Side-chain changes in a minibinder against a fly MD-2-related lipid-recognition protein

The starting design was a 72-residue minibinder that laid two helices against an MD-2-related lipid-recognition domain-containing protein from Schizophora, a group of flies. All structures and outcomes here were computed, and none was measured in an assay.

Target sequence: MRGFFVYYLKILWAFLVINESIASVTKLSPENVYKKILSLRSLPFEDCGSLYNVNYLNIESCSKVPCSMTRNSTVKVTVLFDDNGNGVSFLKHEVRWVFTYLKTKAAISPDPCDGDHNCILNVNESKSYWANIYVNPTLPVMRGSMLWEAKDENNKNLICFEVPVVITE

Starting binder sequence: SSEEEERREQIEALRFARKNFAAALERRRARRRRARASGSSTPESEERAEATESFLLEMIRLIQREIERLEA

On the binder's first helix, Glu9 touched target Lys64, Phe16 rested on target Pro44 and Phe45, and Asn20, Phe21 and Ala24 lay along the strands carrying target Asn53, Asn55, Leu80 and Asp82. Further along, binder Arg28 paired with target Asp82 and Asp83. The second helix set Phe55, Met59 and Leu62 against the target around Pro30 and Tyr34. Each variant was made from the best design so far and compared with it.

The first variant changed Ala23 to His and Arg65 to Asn, and the predicted result was a large loss of binding. Binder Ala23 had only grazed target Asn53, and Arg65 had no consistent partner. The variant could not be placed on the target with confidence. Histidine adds bulk and asparagine is a poorer helix former than arginine, but the old contacts did not explain so large a drop.

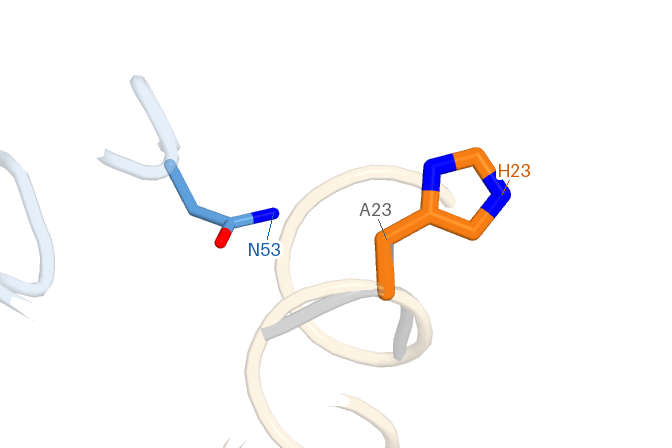
Ala23 to His near target Asn53, laid onto the earlier pose, with the old side chain gray, the new one orange and target residues blue. Throughout, dashed lines are the polar contacts of just the one model drawn; only those that persist from model to model count as bonds in the text.

With Phe16 to Asn, the binder was expected to bind far less avidly. The phenyl ring had lain against target Pro44 and Phe45, and without it no reliable binding position emerged. Proline and phenylalanine offer a nonpolar surface that suits an aromatic ring, and a short polar amide probably could not cover it.

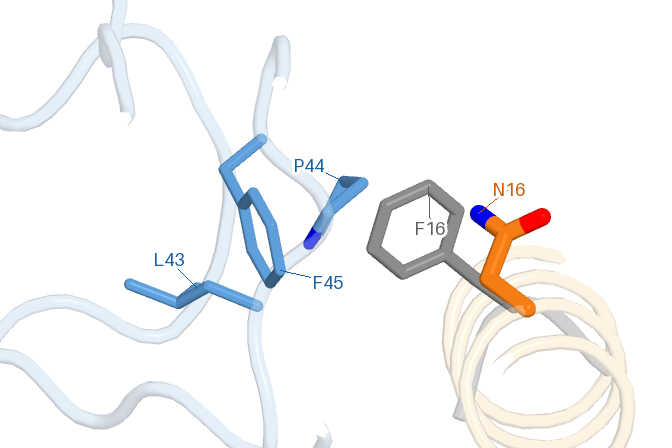
Phe16 to Asn, laid onto the earlier pose, with target Leu43, Pro44 and Phe45.

A variant with Glu9 to Asp and Phe16 to Leu was set against the starting design, and its modelled binding was far inferior. Again its placement was uncertain. Aspartate shortened the side chain that had reached target Lys64, while leucine kept position 16 hydrophobic but gave up the flat ring. Greasiness alone may not be enough beside target Pro44 and Phe45, although the change at position 9 could also have been responsible.

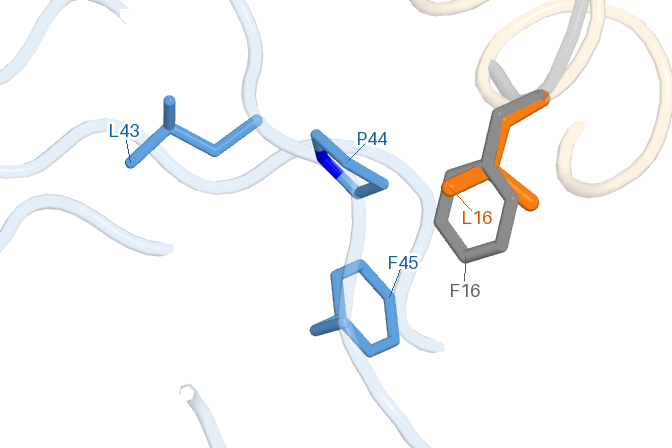
Phe16 to Leu, laid onto the earlier pose, beside target Leu43, Pro44 and Phe45.

For Thr52 to Ser, predicted affinity was greatly improved. On the second helix, threonine had simply rested against target Glu125, whereas serine kept that contact and added a hydrogen bond to it. Serine has the same hydroxyl without the neighboring methyl, which may have let the helices settle more comfortably.

The effects reached well beyond that spot. Binder Gln10 gained a hydrogen bond to target Arg41, Ala13 bonded through its backbone to target Ser42, and Asn20 bonded to the backbone of target Asn55. Binder Arg28 let go of target Asp83 and Asn84 and now paired with Asp82 and Glu125. The gain may therefore have come from the overall fit more than from the serine's own bond. This became the best design so far, and Ser52 was carried forward.

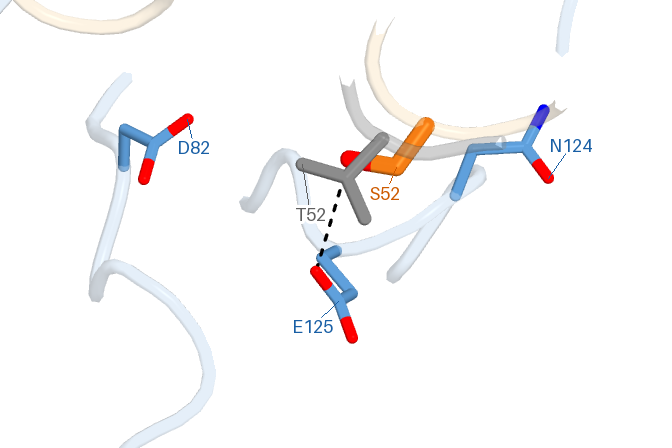
Thr52 to Ser, with target Asp82, Asn124 and Glu125.

Changing Phe21 to Ser was strongly unfavorable for predicted binding. In the Ser52 design, this ring on the first helix sat against target Leu38, Asn55 and Tyr56, spanning a target helix and a strand. Serine only brushed Asn55, and the adjacent binder Asn20 lost its bond to the target backbone. A new hydrogen bond from binder Arg28 to target Ser126 did not compensate. The likely problem was the nonpolar space left unfilled.

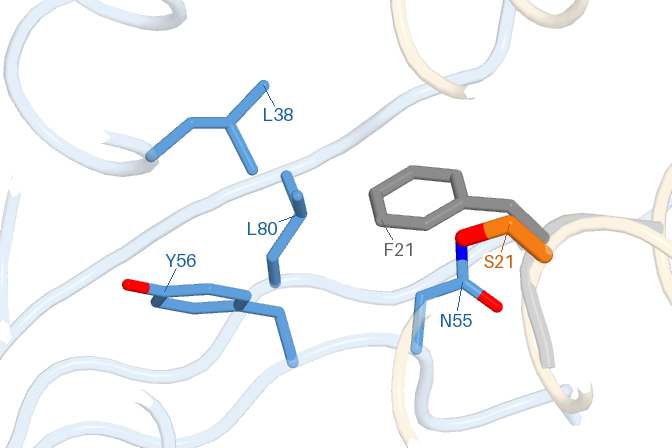
Phe21 to Ser among target Leu38, Asn55, Tyr56 and Leu80.

Once Gln10 was changed to Trp and Arg31 to Leu, the binder was predicted to grip the target more loosely. Tryptophan lay against target Leu38 and Arg41 but lacked glutamine's hydrogen bond to Arg41. At the other end of the helix, leucine still touched target Asn84, but it could replace neither arginine's bond to that residue's backbone nor its salt bridge with target Glu125. The backbone bond from binder Ala13 to target Ser42 also disappeared. Both changes traded polar contacts for nonpolar ones, and their effects could not be separated.

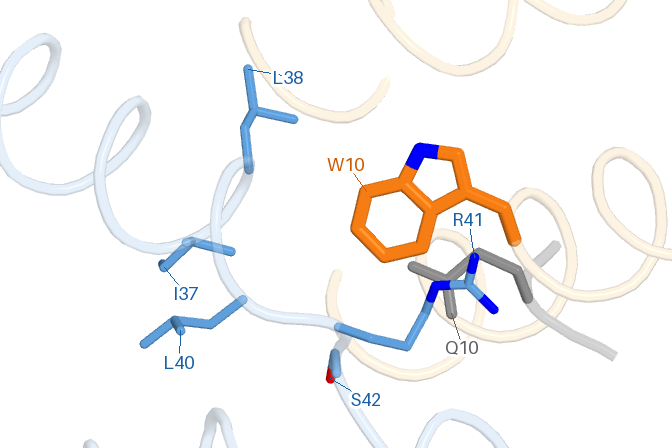
Gln10 to Trp, with target Leu38, Arg41 and Ser42.

When binding was computed for Ser52 to Arg, the result was a large loss relative to the best design so far. Where serine had bonded to target Glu125, arginine formed a salt bridge with target Asp82, bonded to Ser126 and lay along Asn124 and Glu125. Locally that looked attractive, but binder Arg28 lost its salt bridge with Glu125, and the distant backbone bonds from binder Glu6 and Ala13 to target Arg41 and Ser42 went too. The long side chain may have competed with Arg28 and disturbed the seating of the first helix. Since serine also beat threonine, this position seemed to prefer something small.

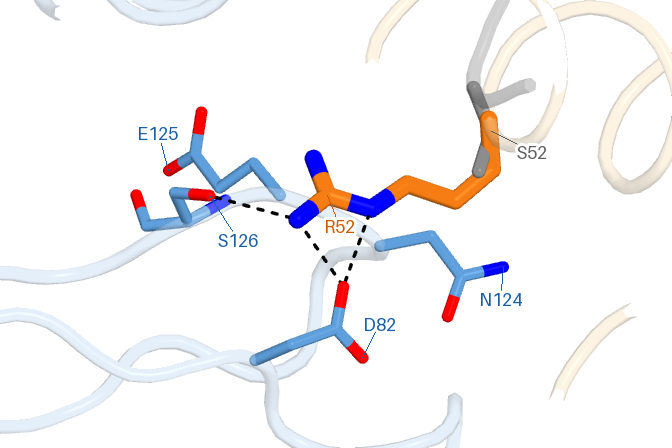
Ser52 to Arg beside target Asp82, Asn124, Glu125 and Ser126.

With Phe16 to Trp, the binder was expected to hold the target much less avidly. The side chain facing target Pro44 and Phe45 remained aromatic, yet the variant had no dependable position on the target. The larger indole may not have fitted. Together with the asparagine and leucine variants, this suggested that the site needs roughly phenylalanine's size and shape.

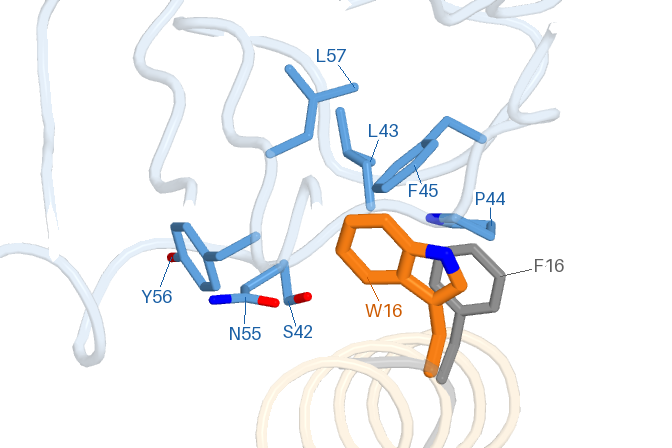
Phe16 to Trp, laid onto the earlier pose, with target residues including Pro44, Phe45 and Tyr56.

The Arg28 to His variant was compared with the Ser52 design, and its predicted binding was far poorer. Arginine had bridged target Asp82 and Glu125 and bonded to the backbone of Asn124 and Glu125. With histidine, no trustworthy arrangement of the complex was found. Histidine is shorter and mostly uncharged at neutral pH, so it probably could not hold that acidic patch together.

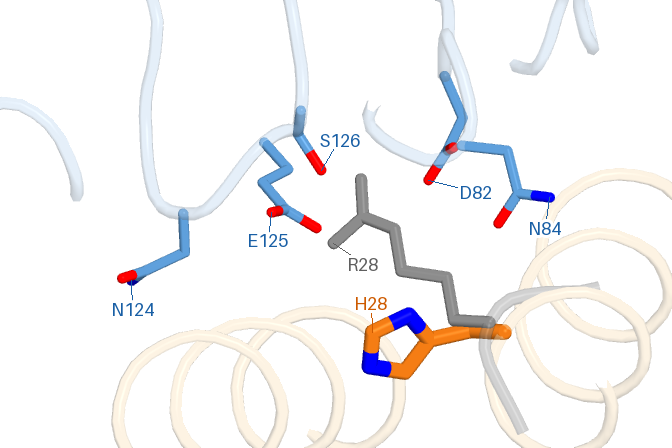
Arg28 to His, laid onto the earlier pose, with target Asp82, Asn124 and Glu125.

For Ala13 to Val together with Glu58 to Gln, computed affinity was severely compromised. Binder Ala13 had nestled against target Ser42 and Leu43, close enough for its backbone to bond to Ser42, while Glu58 had only skimmed target Lys35. The variant's placement was unresolved. Branched valine could have crowded the target loop, and glutamine removed a negative charge near a lysine, so either may have contributed.

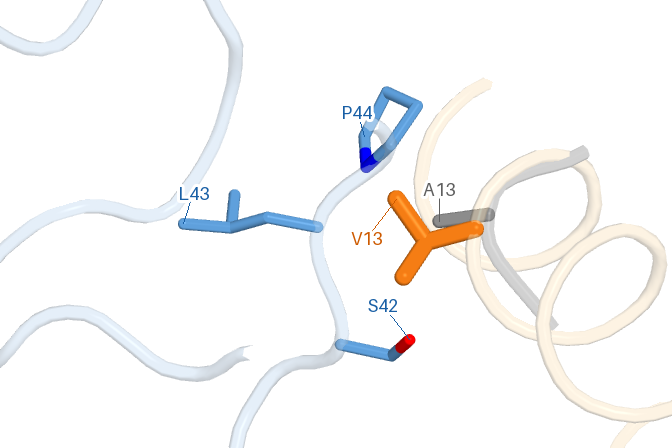
Ala13 to Val, laid onto the earlier pose, against target Ser42, Leu43 and Pro44.

Combining Arg31 to Asn with Ser52 to Arg was highly unfavorable for modelled binding. Asparagine hardly reached target Asn84 and lost the salt bridge with target Glu125. Arg52 again engaged target Asp82 and Ser126, but the binder shifted, and its Glu6, Gln10 and Ala13 lost their hydrogen bonds to target Arg41 and Ser42. Arg52 had already done badly alone, so this showed only that removing the nearby Arg31 in favor of asparagine did not rescue it.

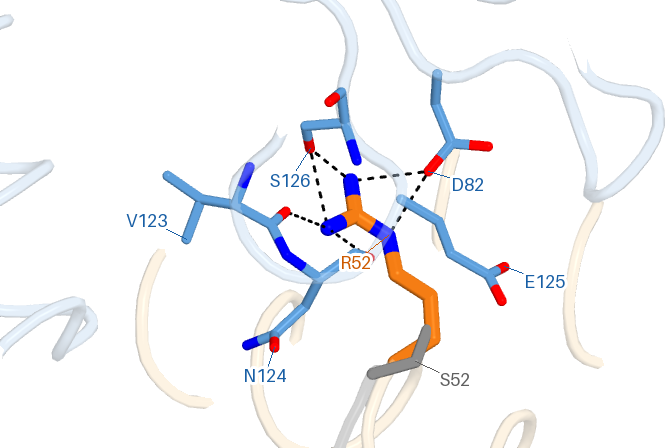
Ser52 to Arg in the variant also carrying Asn31, with target Asp82, Asn124, Glu125 and Ser126.

Once Ala51 was changed to Ser, the binder was predicted to grip about as tightly as before. Both side chains made only glancing contact with target Asn124, so the added hydroxyl apparently had little to do. The hydrogen bonds from binder Gln10 to target Arg41 and from binder Ser52 to target Glu125 disappeared, which suggested that neither was essential. The change was not kept.

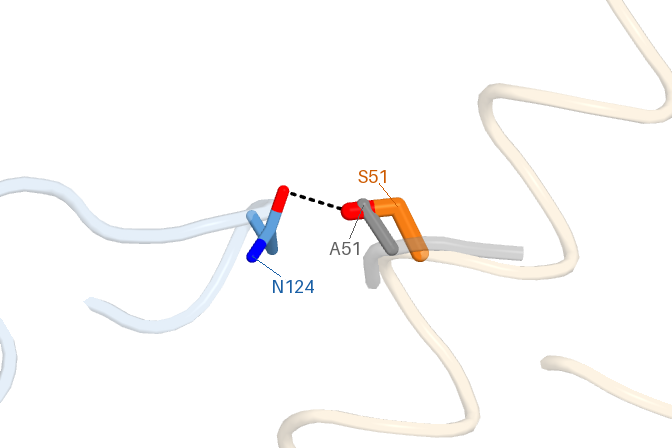
Ala51 to Ser near target Asn124.

For the variant with Glu9 to Tyr and Asn20 to Tyr, the computed result was a large loss of binding. Glutamate had lain against target Lys64, and asparagine had bonded to the backbone of target Asn55. With both replaced by bulky rings, the binder found no convincing position. A compact amide suits an exposed strand backbone and tyrosine may have been too large there, though the lost acid at position 9 could also have mattered.

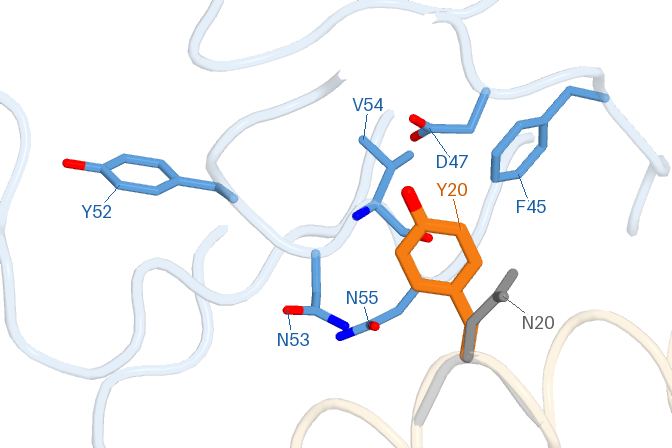
Asn20 to Tyr, laid onto the earlier pose, with target residues including Phe45, Val54 and Asn55.

With Arg31 to Asn and Leu56 to Arg, the binder was expected to bind much less avidly. Asn31 again gave up arginine's bonds to target Asn84 and Glu125. Binder Leu56 had scarcely touched target Ser126, whereas Arg56 formed a salt bridge with Asp82 and bonded to the Glu125 backbone. Meanwhile binder Phe21 came off target Tyr56, and the hydrogen bonds to target Arg41 were lost. As at position 52, a new arginine aimed at Asp82 coincided with lost contacts elsewhere, although its share of the damage was unknown.

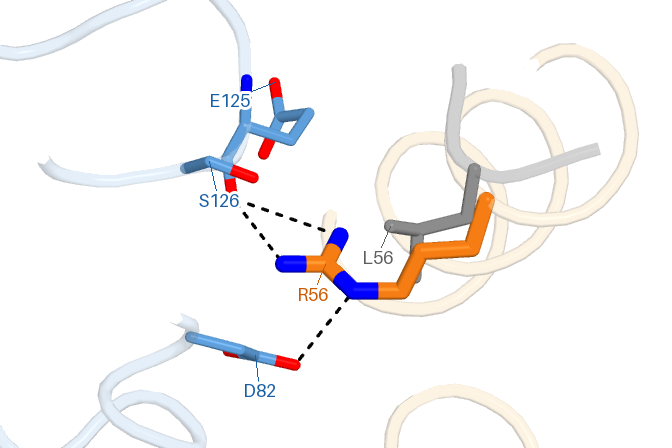
Leu56 to Arg beside target Asp82, Glu125 and Ser126.

A variant with Arg27 to Lys and Glu66 to Arg was set against the Ser52 design, and its predicted binding was superior. Lysine kept arginine's hydrogen bond and packing with target Asn53. Glu66 had no lasting partner in the Ser52 design, but Arg66 reached from the second helix to bond with the target's Leu38 backbone and Tyr56 while resting on Ser39. Binder Ala17, Phe21 and Met59 also gained packing on target Tyr56, Tyr34 and Lys35, respectively, though hydrogen bonds to target Arg41 and the Ser52 bond to Glu125 were lost. Arg66, a long hydrogen-bond donor, was the more plausible source of the gain, but neither change was tested alone. Both were kept.

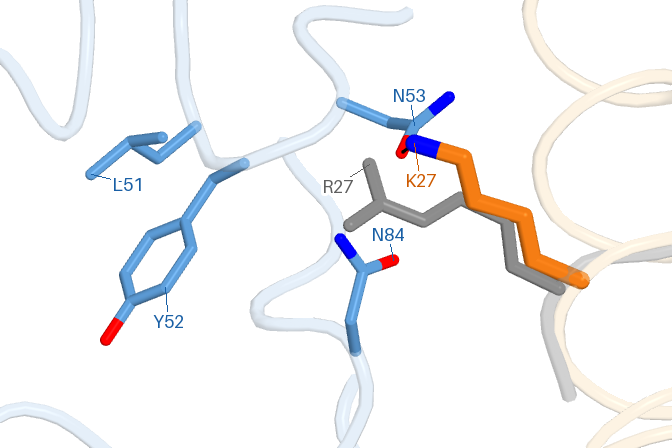
Arg27 to Lys, with target Leu51, Tyr52, Asn53 and Asn84.

That variant was the best overall, differing from the start by Thr52 to Ser, Arg27 to Lys and Glu66 to Arg. Its modelled interface was confident, and its predicted binding was far better than the starting design's.

Final binder sequence: SSEEEERREQIEALRFARKNFAAALEKRRARRRRARASGSSTPESEERAEASESFLLEMIRLIQRRIERLEA

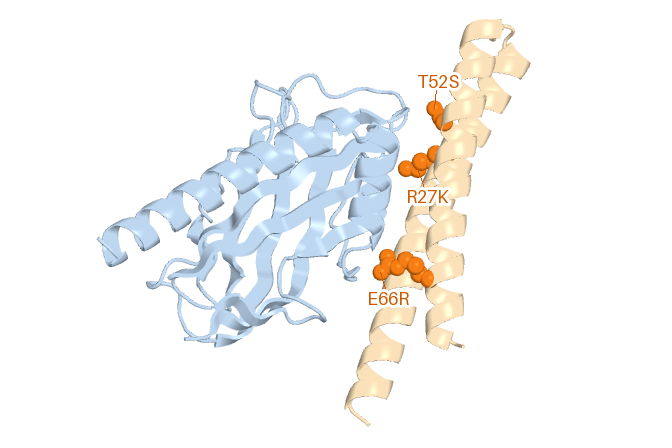
The whole final complex, with the target pale blue, the binder pale orange and side chains that differ from the start as orange spheres.

For this target, the predictions favored a binder anchored by phenylalanine at position 16, on target Pro44 and Phe45, and at position 21, among target Tyr34, Leu38, Asn55 and Tyr56. They also favored arginine at 28, facing target Asp82 and Glu125, and a small serine at 52. Evidence from paired changes pointed more tentatively to alanine at 13, asparagine at 20, arginine at 31, and arginine at 66 alongside lysine at 27. Binder Phe55, Met59 and Leu62 packed on the target helix but were never varied.

The predictions argued against resizing Phe16, shrinking Phe21, replacing Arg28 with histidine and, less certainly, adding bulk at 13 or 20. They also disfavored extra arginines aimed at target Asp82, from position 52 and possibly 56, where new local bonds came with a loss of contacts along the first helix.